Nanobody design against an Amnimonas aquatica spore coat protein U/FanG domain

The target is a spore coat protein U/FanG domain-containing protein from Amnimonas aquatica, possibly a single domain of it. The site combines strand residues with neighboring loops, and the binder is a nanobody, numbered sequentially along its chain. All structures here are modeled, so read every effect on binding as a prediction.

Target sequence: MVDAVVTPNCSISADTLDFGTVTALDREVDGIGRIASTCTRNAAYQISLDNGRYADGNARRMASGNSRVRYELYRDAARSQRWGMRASGEAVTGTGNGQAILTTIYGRVPVQSGMTVGSYADTVVAIISF

Starting nanobody: QVQLVESGGGSAQPGGSLRLSCAVSGSTSGIFVYGWFRQAPGKQRELVARIRSDDGSTNYADSVKGRFTISRDNGWNTVYLQSNSLKPEDSAVYYCNVLKYTGNGGLAIEYWGQGTQVTVSS

Structure prediction before any mutation:
């Protein structure tokens, strides 16, 4: 008998999600980014996003030196479905077709005060689950 | 393969303490975040605490701030959760979790332990 096991796999590439230079937050700033995922045909998968390097609890924050600005990432254009960890029910699901599939990340920097003018950034890691 | 084995669970009285341990072994190169999650019956698994390997920075759920402390040994072979001032609502299965880079850019995978039960009397 000849046996073979085909294991699921994914490769991901992503553009930086860039909110631009934050000079003041007297109004919301929305942004978008994209993840290209190429996953094994017929493999069911989930993509989680971690809370980022500068989170406070589950609250995502960007950093400029010692300063922090709150932001969030969403799975939907209305920005009502947070994109987070699979364990919390916040992952994006999909099925591979062996080709690159683009998924949009919807970002929002809400109105907030008390921050220093500057360029803010965070690093968010994509996590694949099968 | 990364193997995670939790220990130190058990019963406690309200106000008591438990120290949870997670033994981390196997192919550990590339692990960048270690953490503890918990899941009470009928609820989603939730973050409790995490610690980053590059700078040692920690992050806690609001519900445990000031009461729980995540720490590790020098070699990252064991990660601890010191759980003080325990409350009945802390009763849950506690899971060790790590995130490891796959070596393909910034893509990571996660590993879970099998869990250890913590029960705080009401």
């Amino acid at each position: 008998m000849v046996d073979a096991v085909v294991t699921p796999n994914c490769s991901i590439s992503a553009d930086t999600l860039d909110f631009g230079t934050v000079t003041a937050l007297d109004r919301e700033v929305d942004g978008i980014g994209r993840i290209a995922s190429t996953c094994t045909r017929n493999a069911a998968y989930q993509i989680s996003l971690d809370n980022g390097r500068y989170a406070d609890g589950n609250a995502r924050r960007m950093a400029s030196g010692n300063s922090r600005v709150r932001y969030e990432l969403y799975r939907d254009a209305a920005r009502s479905q947070r994109w987070g960890m699979r364990a919390s029910g916040e992952a994006v699901t999909g099925t591979g077709n062996g080709q690159a599939i683009l998924t949009t990340i919807y970002g929002r920097v809400p109105v907030q005060s008390g921050m220093t003018v500057g360029s803010y950034a965070d690093t968010v890691v994509a996590i694949i689950s099968f | 393969q990364v193997q995670l084995v939790e220990s130190g669970g058990g019963s406690a009285q309200p106000g008591g303490s438990l120290r949870l341990s997670c033994a981390v072994s196997g192919s550990t190169s590339g692990i960048f975040v270690y953490g503890w999650f918990r899941q009470a019956p009928g609820k989603q698994r939730e973050l409790v605490a995490r610690i980053r390997s590059d700078d040692g920075s920690t992050n806690y759920a609001d519900s445990v701030k000031g009461r729980f402390t995540i720490s590790r040994d020098n070699g990252w072979n064991t990660v601890y959760l010191q759980s003080n001032s325990l409350k009945p609502e802390d009763s849950a299965v506690y899971y060790c979790n790590v995130l490891k880079y796959t070596g393909n850019g910034g893509l990571a995978i996660e590993y879970w332990g099998q869990g250890t039960q913590v029960t705080v009397s009401s």

The target's strands contribute Cys10, Ile12 and Ala126 to Ser129, while its loops supply Asp50 to Asn58, Met85 to Gly89, and Val125. Each mutant is built on, and compared with, the template, meaning the best design so far.

What N59D with L99R does, basically, is reduce predicted binding sharply. In the template, Asn59 in CDR2 hydrogen-bonds to the backbone of target Gly57, and Leu99 in CDR3 rests against target Ile127. The mutant cannot be placed reliably. Aspartate lacks the amide's hydrogen donor and arginine brings charge to a nonpolar contact, so either could be responsible.

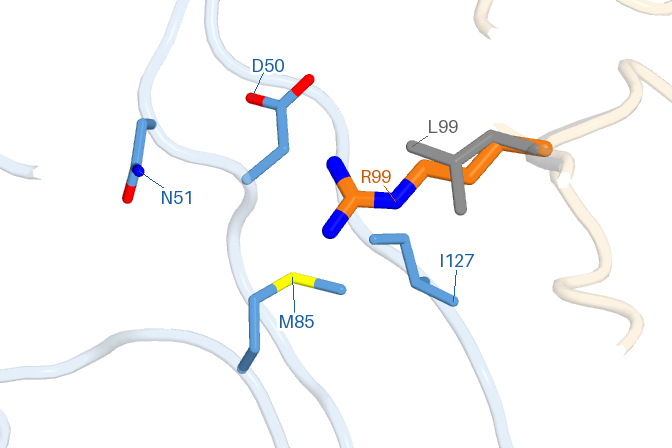
L99R overlaid on the template's pose near target Asp50, Asn51, Met85 and Ile127, with the old side chain gray, the new one orange and target residues blue. In every panel, a dashed line is a polar contact in that particular model; the discussion ignores those that don't recur across predictions.

As a result of L107H, predicted affinity is lost. The CDR3 leucine lies against target Ile12, Ala126 and Ile128. Histidine keeps both isoleucine contacts but loses the alanine, suggesting that its flat, polar ring fits this greasy patch less well in this template.

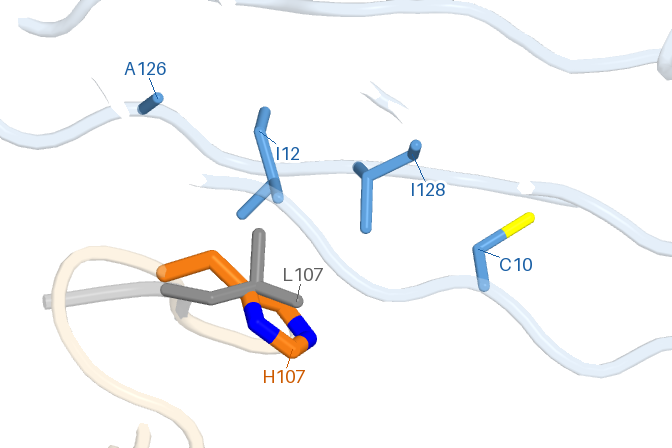
L107H beside target Cys10, Ile12, Ala126 and Ile128.

D54E with D55Q makes modeled binding much weaker. Both CDR2 aspartates form salt bridges with target Arg53, and the mutant has no dependable pose. Glutamate moves one charge farther out and glutamine removes the other, which probably spoils the pairing.

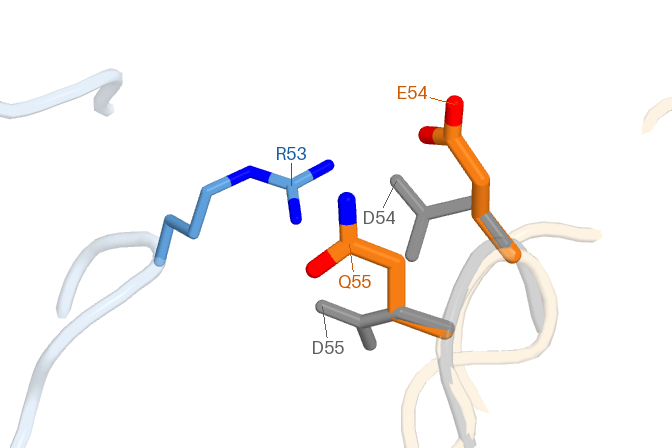
D54E and D55Q overlaid on the template's pose at target Arg53.

I109V boosts predicted binding, and this mutant becomes the template. Isoleucine and valine at this CDR3 position both only graze target Ile127 and Ile128, so the contacts do not explain the gain.

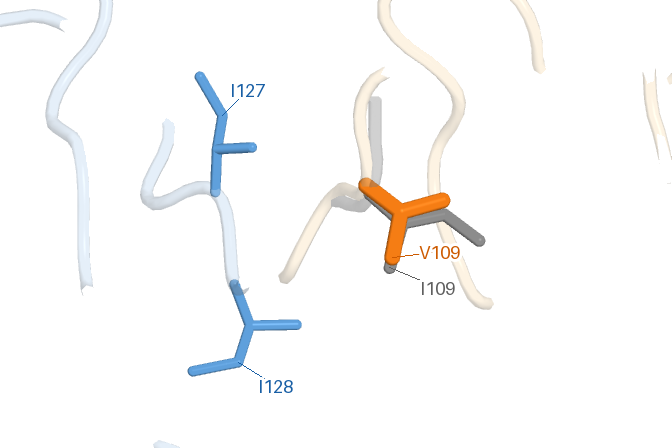
I109V next to target Ile127 and Ile128.

With Y101L, a great deal of computed affinity is lost. Tyr101 in CDR3 leans on target Val125, whereas the leucine mutant finds no convincing pose. Leucine is also hydrophobic, so the tyrosine's shape or hydroxyl may be what matters.

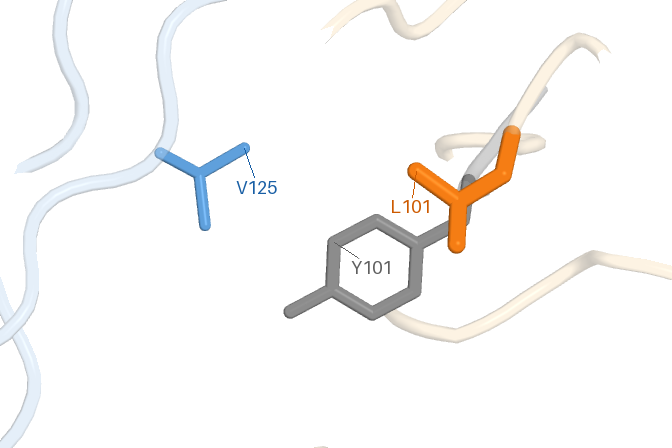
Y101L near target Val125.

F32Y with G106S makes predicted binding stronger, and both are carried forward. In CDR1, Tyr32 keeps the phenylalanine's contact with target Val125, and its added hydroxyl allows a hydrogen bond to target Asp50. In CDR3, Gly106 only brushes target Val125 and Ala126, while Ser106 forms a backbone-to-backbone hydrogen bond with Ala126. Either new bond could help, despite the loss of contacts from binder Gln44 to target Ser88 and binder Asn104 to target Cys10.

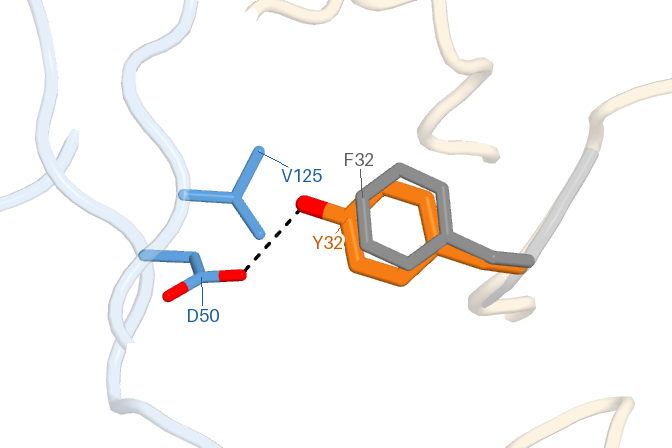
F32Y with target Asp50 and Val125.

The expected effect of Y32S with R50K is a steep drop in binding. Tyr32 engages target Asp50 and Val125, and Arg50 in CDR2 hydrogen-bonds to the backbone of target Gly52. Neither replacement holds a lasting contact, and the nanobody shifts, gaining CDR3 contacts along the strands while its Arg52 leaves target Arg53. Serine is probably too short and lysine has fewer hydrogen donors, but their effects cannot be separated.

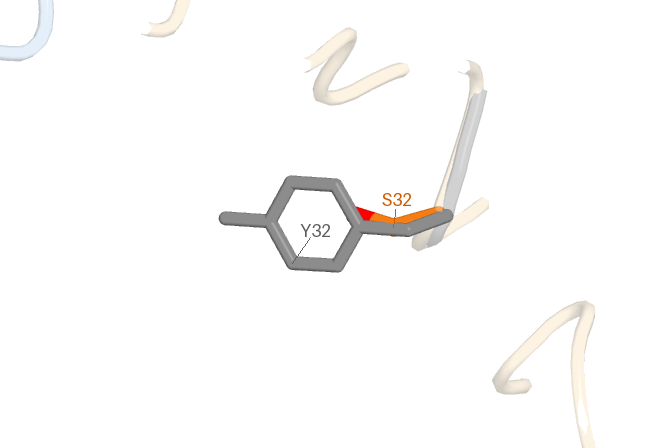
Y32S with the template overlaid on the mutant's pose, and no target residue near enough to draw.

As a result of R52K, predicted affinity falls a long way. Arg52 in CDR2 lies against target Arg53 despite their like charges. Lysine loses that contact, the pose moves, and binder Tyr32 lets go of target Asp50 and Val125. Arginines can stack through their flat guanidinium groups, which may be why keeping the charge is not enough.

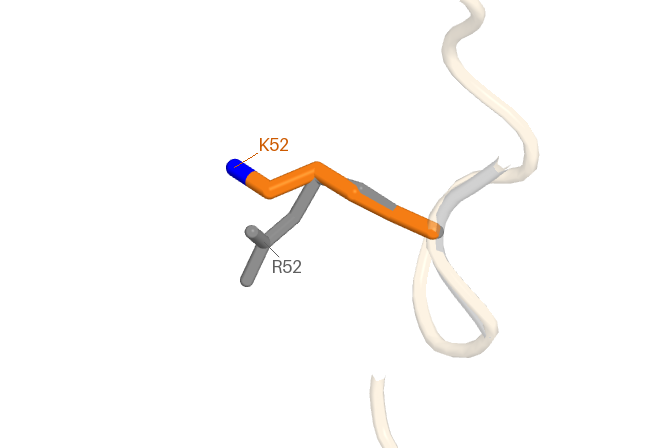
R52K with the template overlaid on the mutant's pose, and no target residue within drawing range.

Y32E with L107E makes computed binding far weaker. Glu32 retains neither of the tyrosine's contacts and may be repelled by target Asp50. Glu107 abandons the leucine's hydrophobic patch to touch target Ser13 and hydrogen-bond to the backbone of Ala14, and the pose shifts. Both positions look poorly suited to an acid, though neither is tested alone.

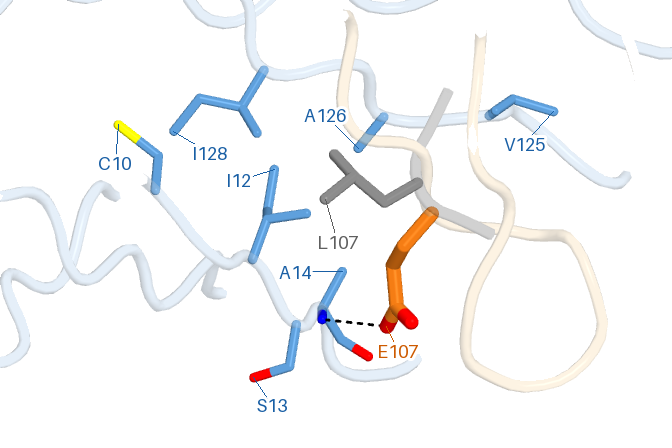
L107E with target Ile12, Ser13, Ala14, Ala126 and Ile128.

What T102I with L107H does is boost predicted binding, and the pair enters the template. Neither threonine nor isoleucine at CDR3 position 102 touches the target consistently. His107 now keeps all of the leucine's contacts, with target Ile12, Ala126 and Ile128, and adds a hydrogen bond to the backbone of target Cys10. Since L107H alone hurt the starting design, the difference may come from Ile102 or from the mutations adopted in between.

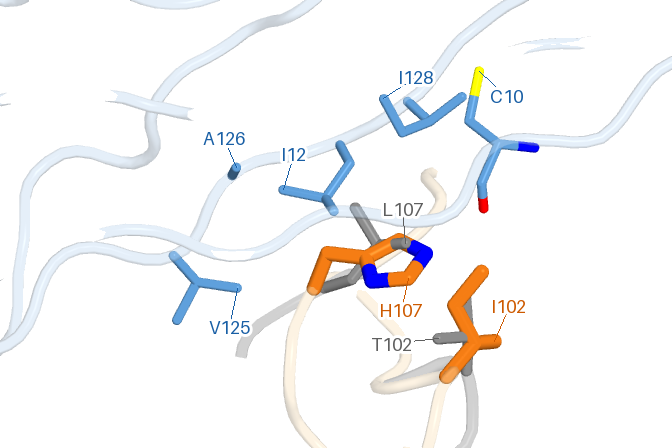
L107H and T102I with target Cys10, Ile12, Val125, Ala126 and Ile128.

As a result of Y32W with Y101W, much of the modeled affinity is lost. Both tyrosines sit against target Val125, with Tyr32 also bonded to target Asp50, and the mutant has no trustworthy pose. Two larger rings may crowd this spot, and tryptophan lacks the hydroxyl.

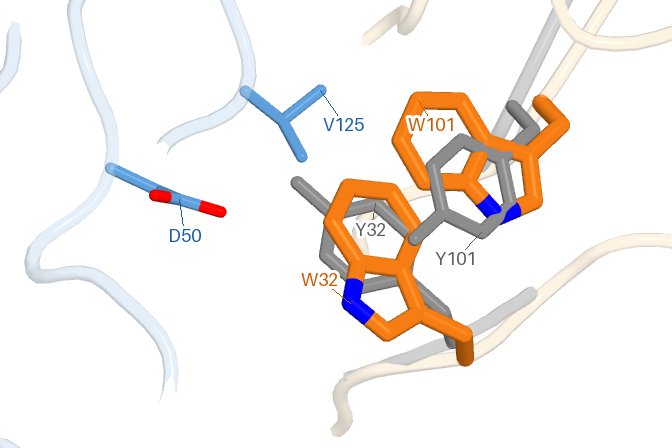
Y32W and Y101W overlaid on the template's pose by target Asp50 and Val125.

D54G makes predicted binding much weaker. Glycine gives up the salt bridge to target Arg53, and a backbone hydrogen bond between binder Tyr60 and target Gly57 also disappears. This single mutation suggests that Asp55 cannot stand in for its neighbor, although glycine may also loosen CDR2.

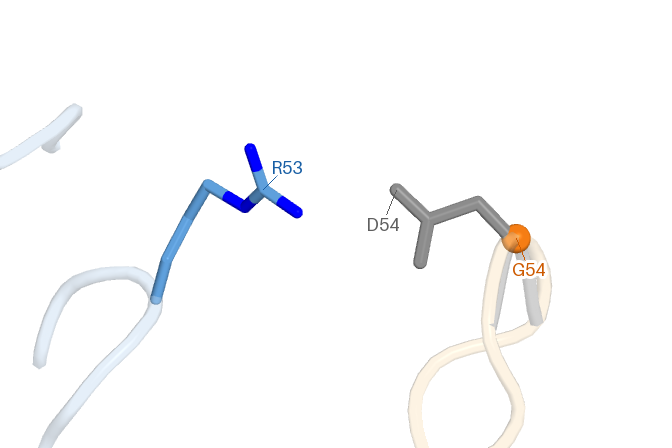
D54G near target Arg53.

Y32M with R50K cuts expected binding severely. In this template Arg50 hydrogen-bonds to the backbone of target Arg53, and Tyr32 still meets target Asp50 and Val125. The mutant's placement is uncertain. Methionine cannot supply the tyrosine's hydrogen bond, but R50K also featured in an earlier large loss and could account for both.

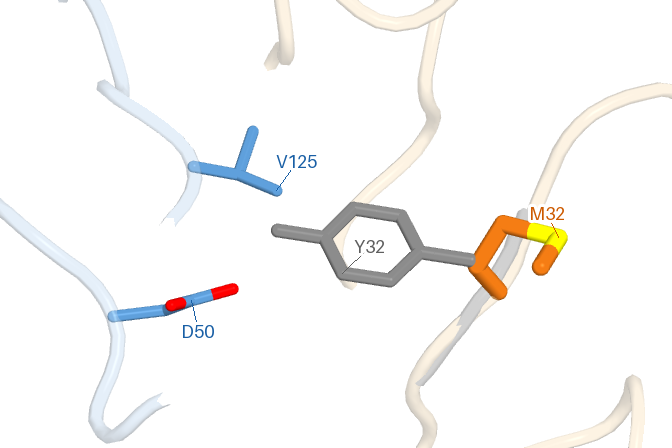
Y32M overlaid on the template's pose beside target Asp50 and Val125.

With R50Y, predicted affinity drops heavily. The arginine's hydrogen bond to the backbone of target Arg53 has no known counterpart, since the mutant cannot be docked with confidence. A long, flexible side chain with several donors probably suits this loop better than a stiff ring.

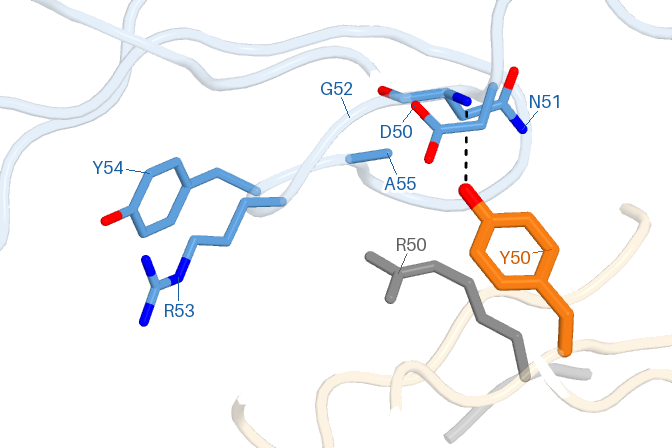
R50Y by the target loop from Asp50 to Ala55.

Y101F with E110P makes modeled binding far weaker. Tyr101 touches target Val125, while Glu110 in CDR3 forms a salt bridge with target Arg86, lies against Ile127 and hydrogen-bonds to Ser129. No reliable pose emerges. Proline removes the charge and constrains the backbone, making it the likelier cause, but the missing hydroxyl at 101 may matter too.

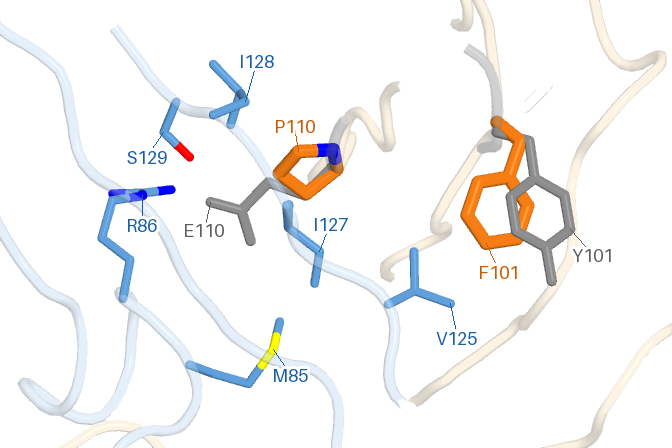
E110P and Y101F overlaid on the template's pose near target Arg86, Val125, Ile127 and Ser129.

What H107F with V109I does is reduce predicted binding greatly. Phe107 keeps target Ile12 and Ala126 and reaches Asp3, Ala4, Val5 and Ser13, but loses the histidine's contact with Ile128 and its hydrogen bond to Cys10. Ile109, like valine, only grazes target Ile127 and Ile128. Binder Ser106 regains its backbone bond to target Ala126, while binder Tyr60 loses its bond to target Gly57. Touching more residues does not ensure a gain, though undoing the helpful I109V may share the blame.

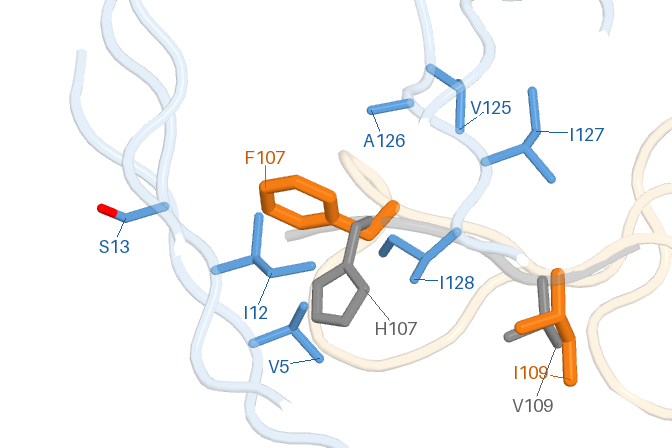
H107F and V109I with target Val5, Ile12, Ser13, Ala126, Ile127 and Ile128.

The best design overall carries F32Y, T102I, G106S, L107H and I109V. It is predicted to bind far better than the starting nanobody, and its interface is modeled with confidence.

Final nanobody: QVQLVESGGGSAQPGGSLRLSCAVSGSTSGIYVYGWFRQAPGKQRELVARIRSDDGSTNYADSVKGRFTISRDNGWNTVYLQSNSLKPEDSAVYYCNVLKYIGNGSHAVEYWGQGTQVTVSS

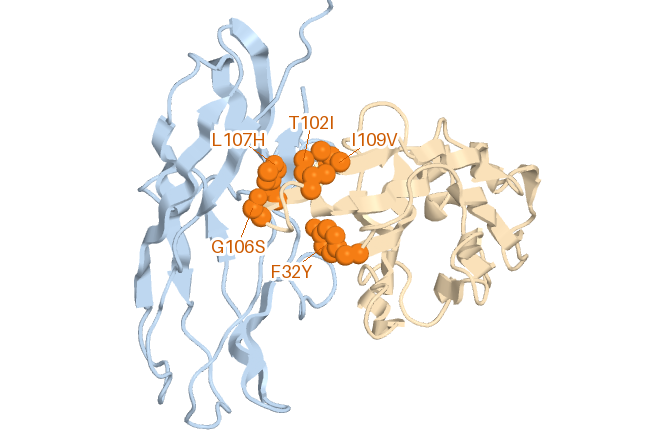
The final complex, with the target pale blue, the binder pale orange and side chains that differ from the start as orange spheres.

Along the target's strands, the predictions favor a CDR3 that pairs backbone to backbone, with Ala108 bonding to target Ala126 and Ile128. They favor leucine at binder position 99 against target Ile127, valine over isoleucine at 109, and glutamate at 110 for target Arg86 and Ser129. Position 107 should cover target Ile12, Ala126 and Ile128, and histidine does well there in the later template, alongside Ile102, where it also bonds to Cys10. Tyrosines at binder positions 32 and 101 cover target Val125, the first also reaching Asp50.

Around the target's Arg53 loop, the predictions favor binder arginines at 50 and 52, aspartates at 54 and 55, and Asn59 against target Gly57. In the framework, Gln44, Arg45 and Trp112 meet target Ala87 and Ser88, and Lys65 pairs with target Asp56, though none of these is varied. The clearest changes to avoid, each tested alone, are R50Y, R52K, D54G and Y101L. Evidence from paired mutations also argues, less directly, against charge at the hydrophobic contacts, tryptophans around target Val125 and proline at binder position 110.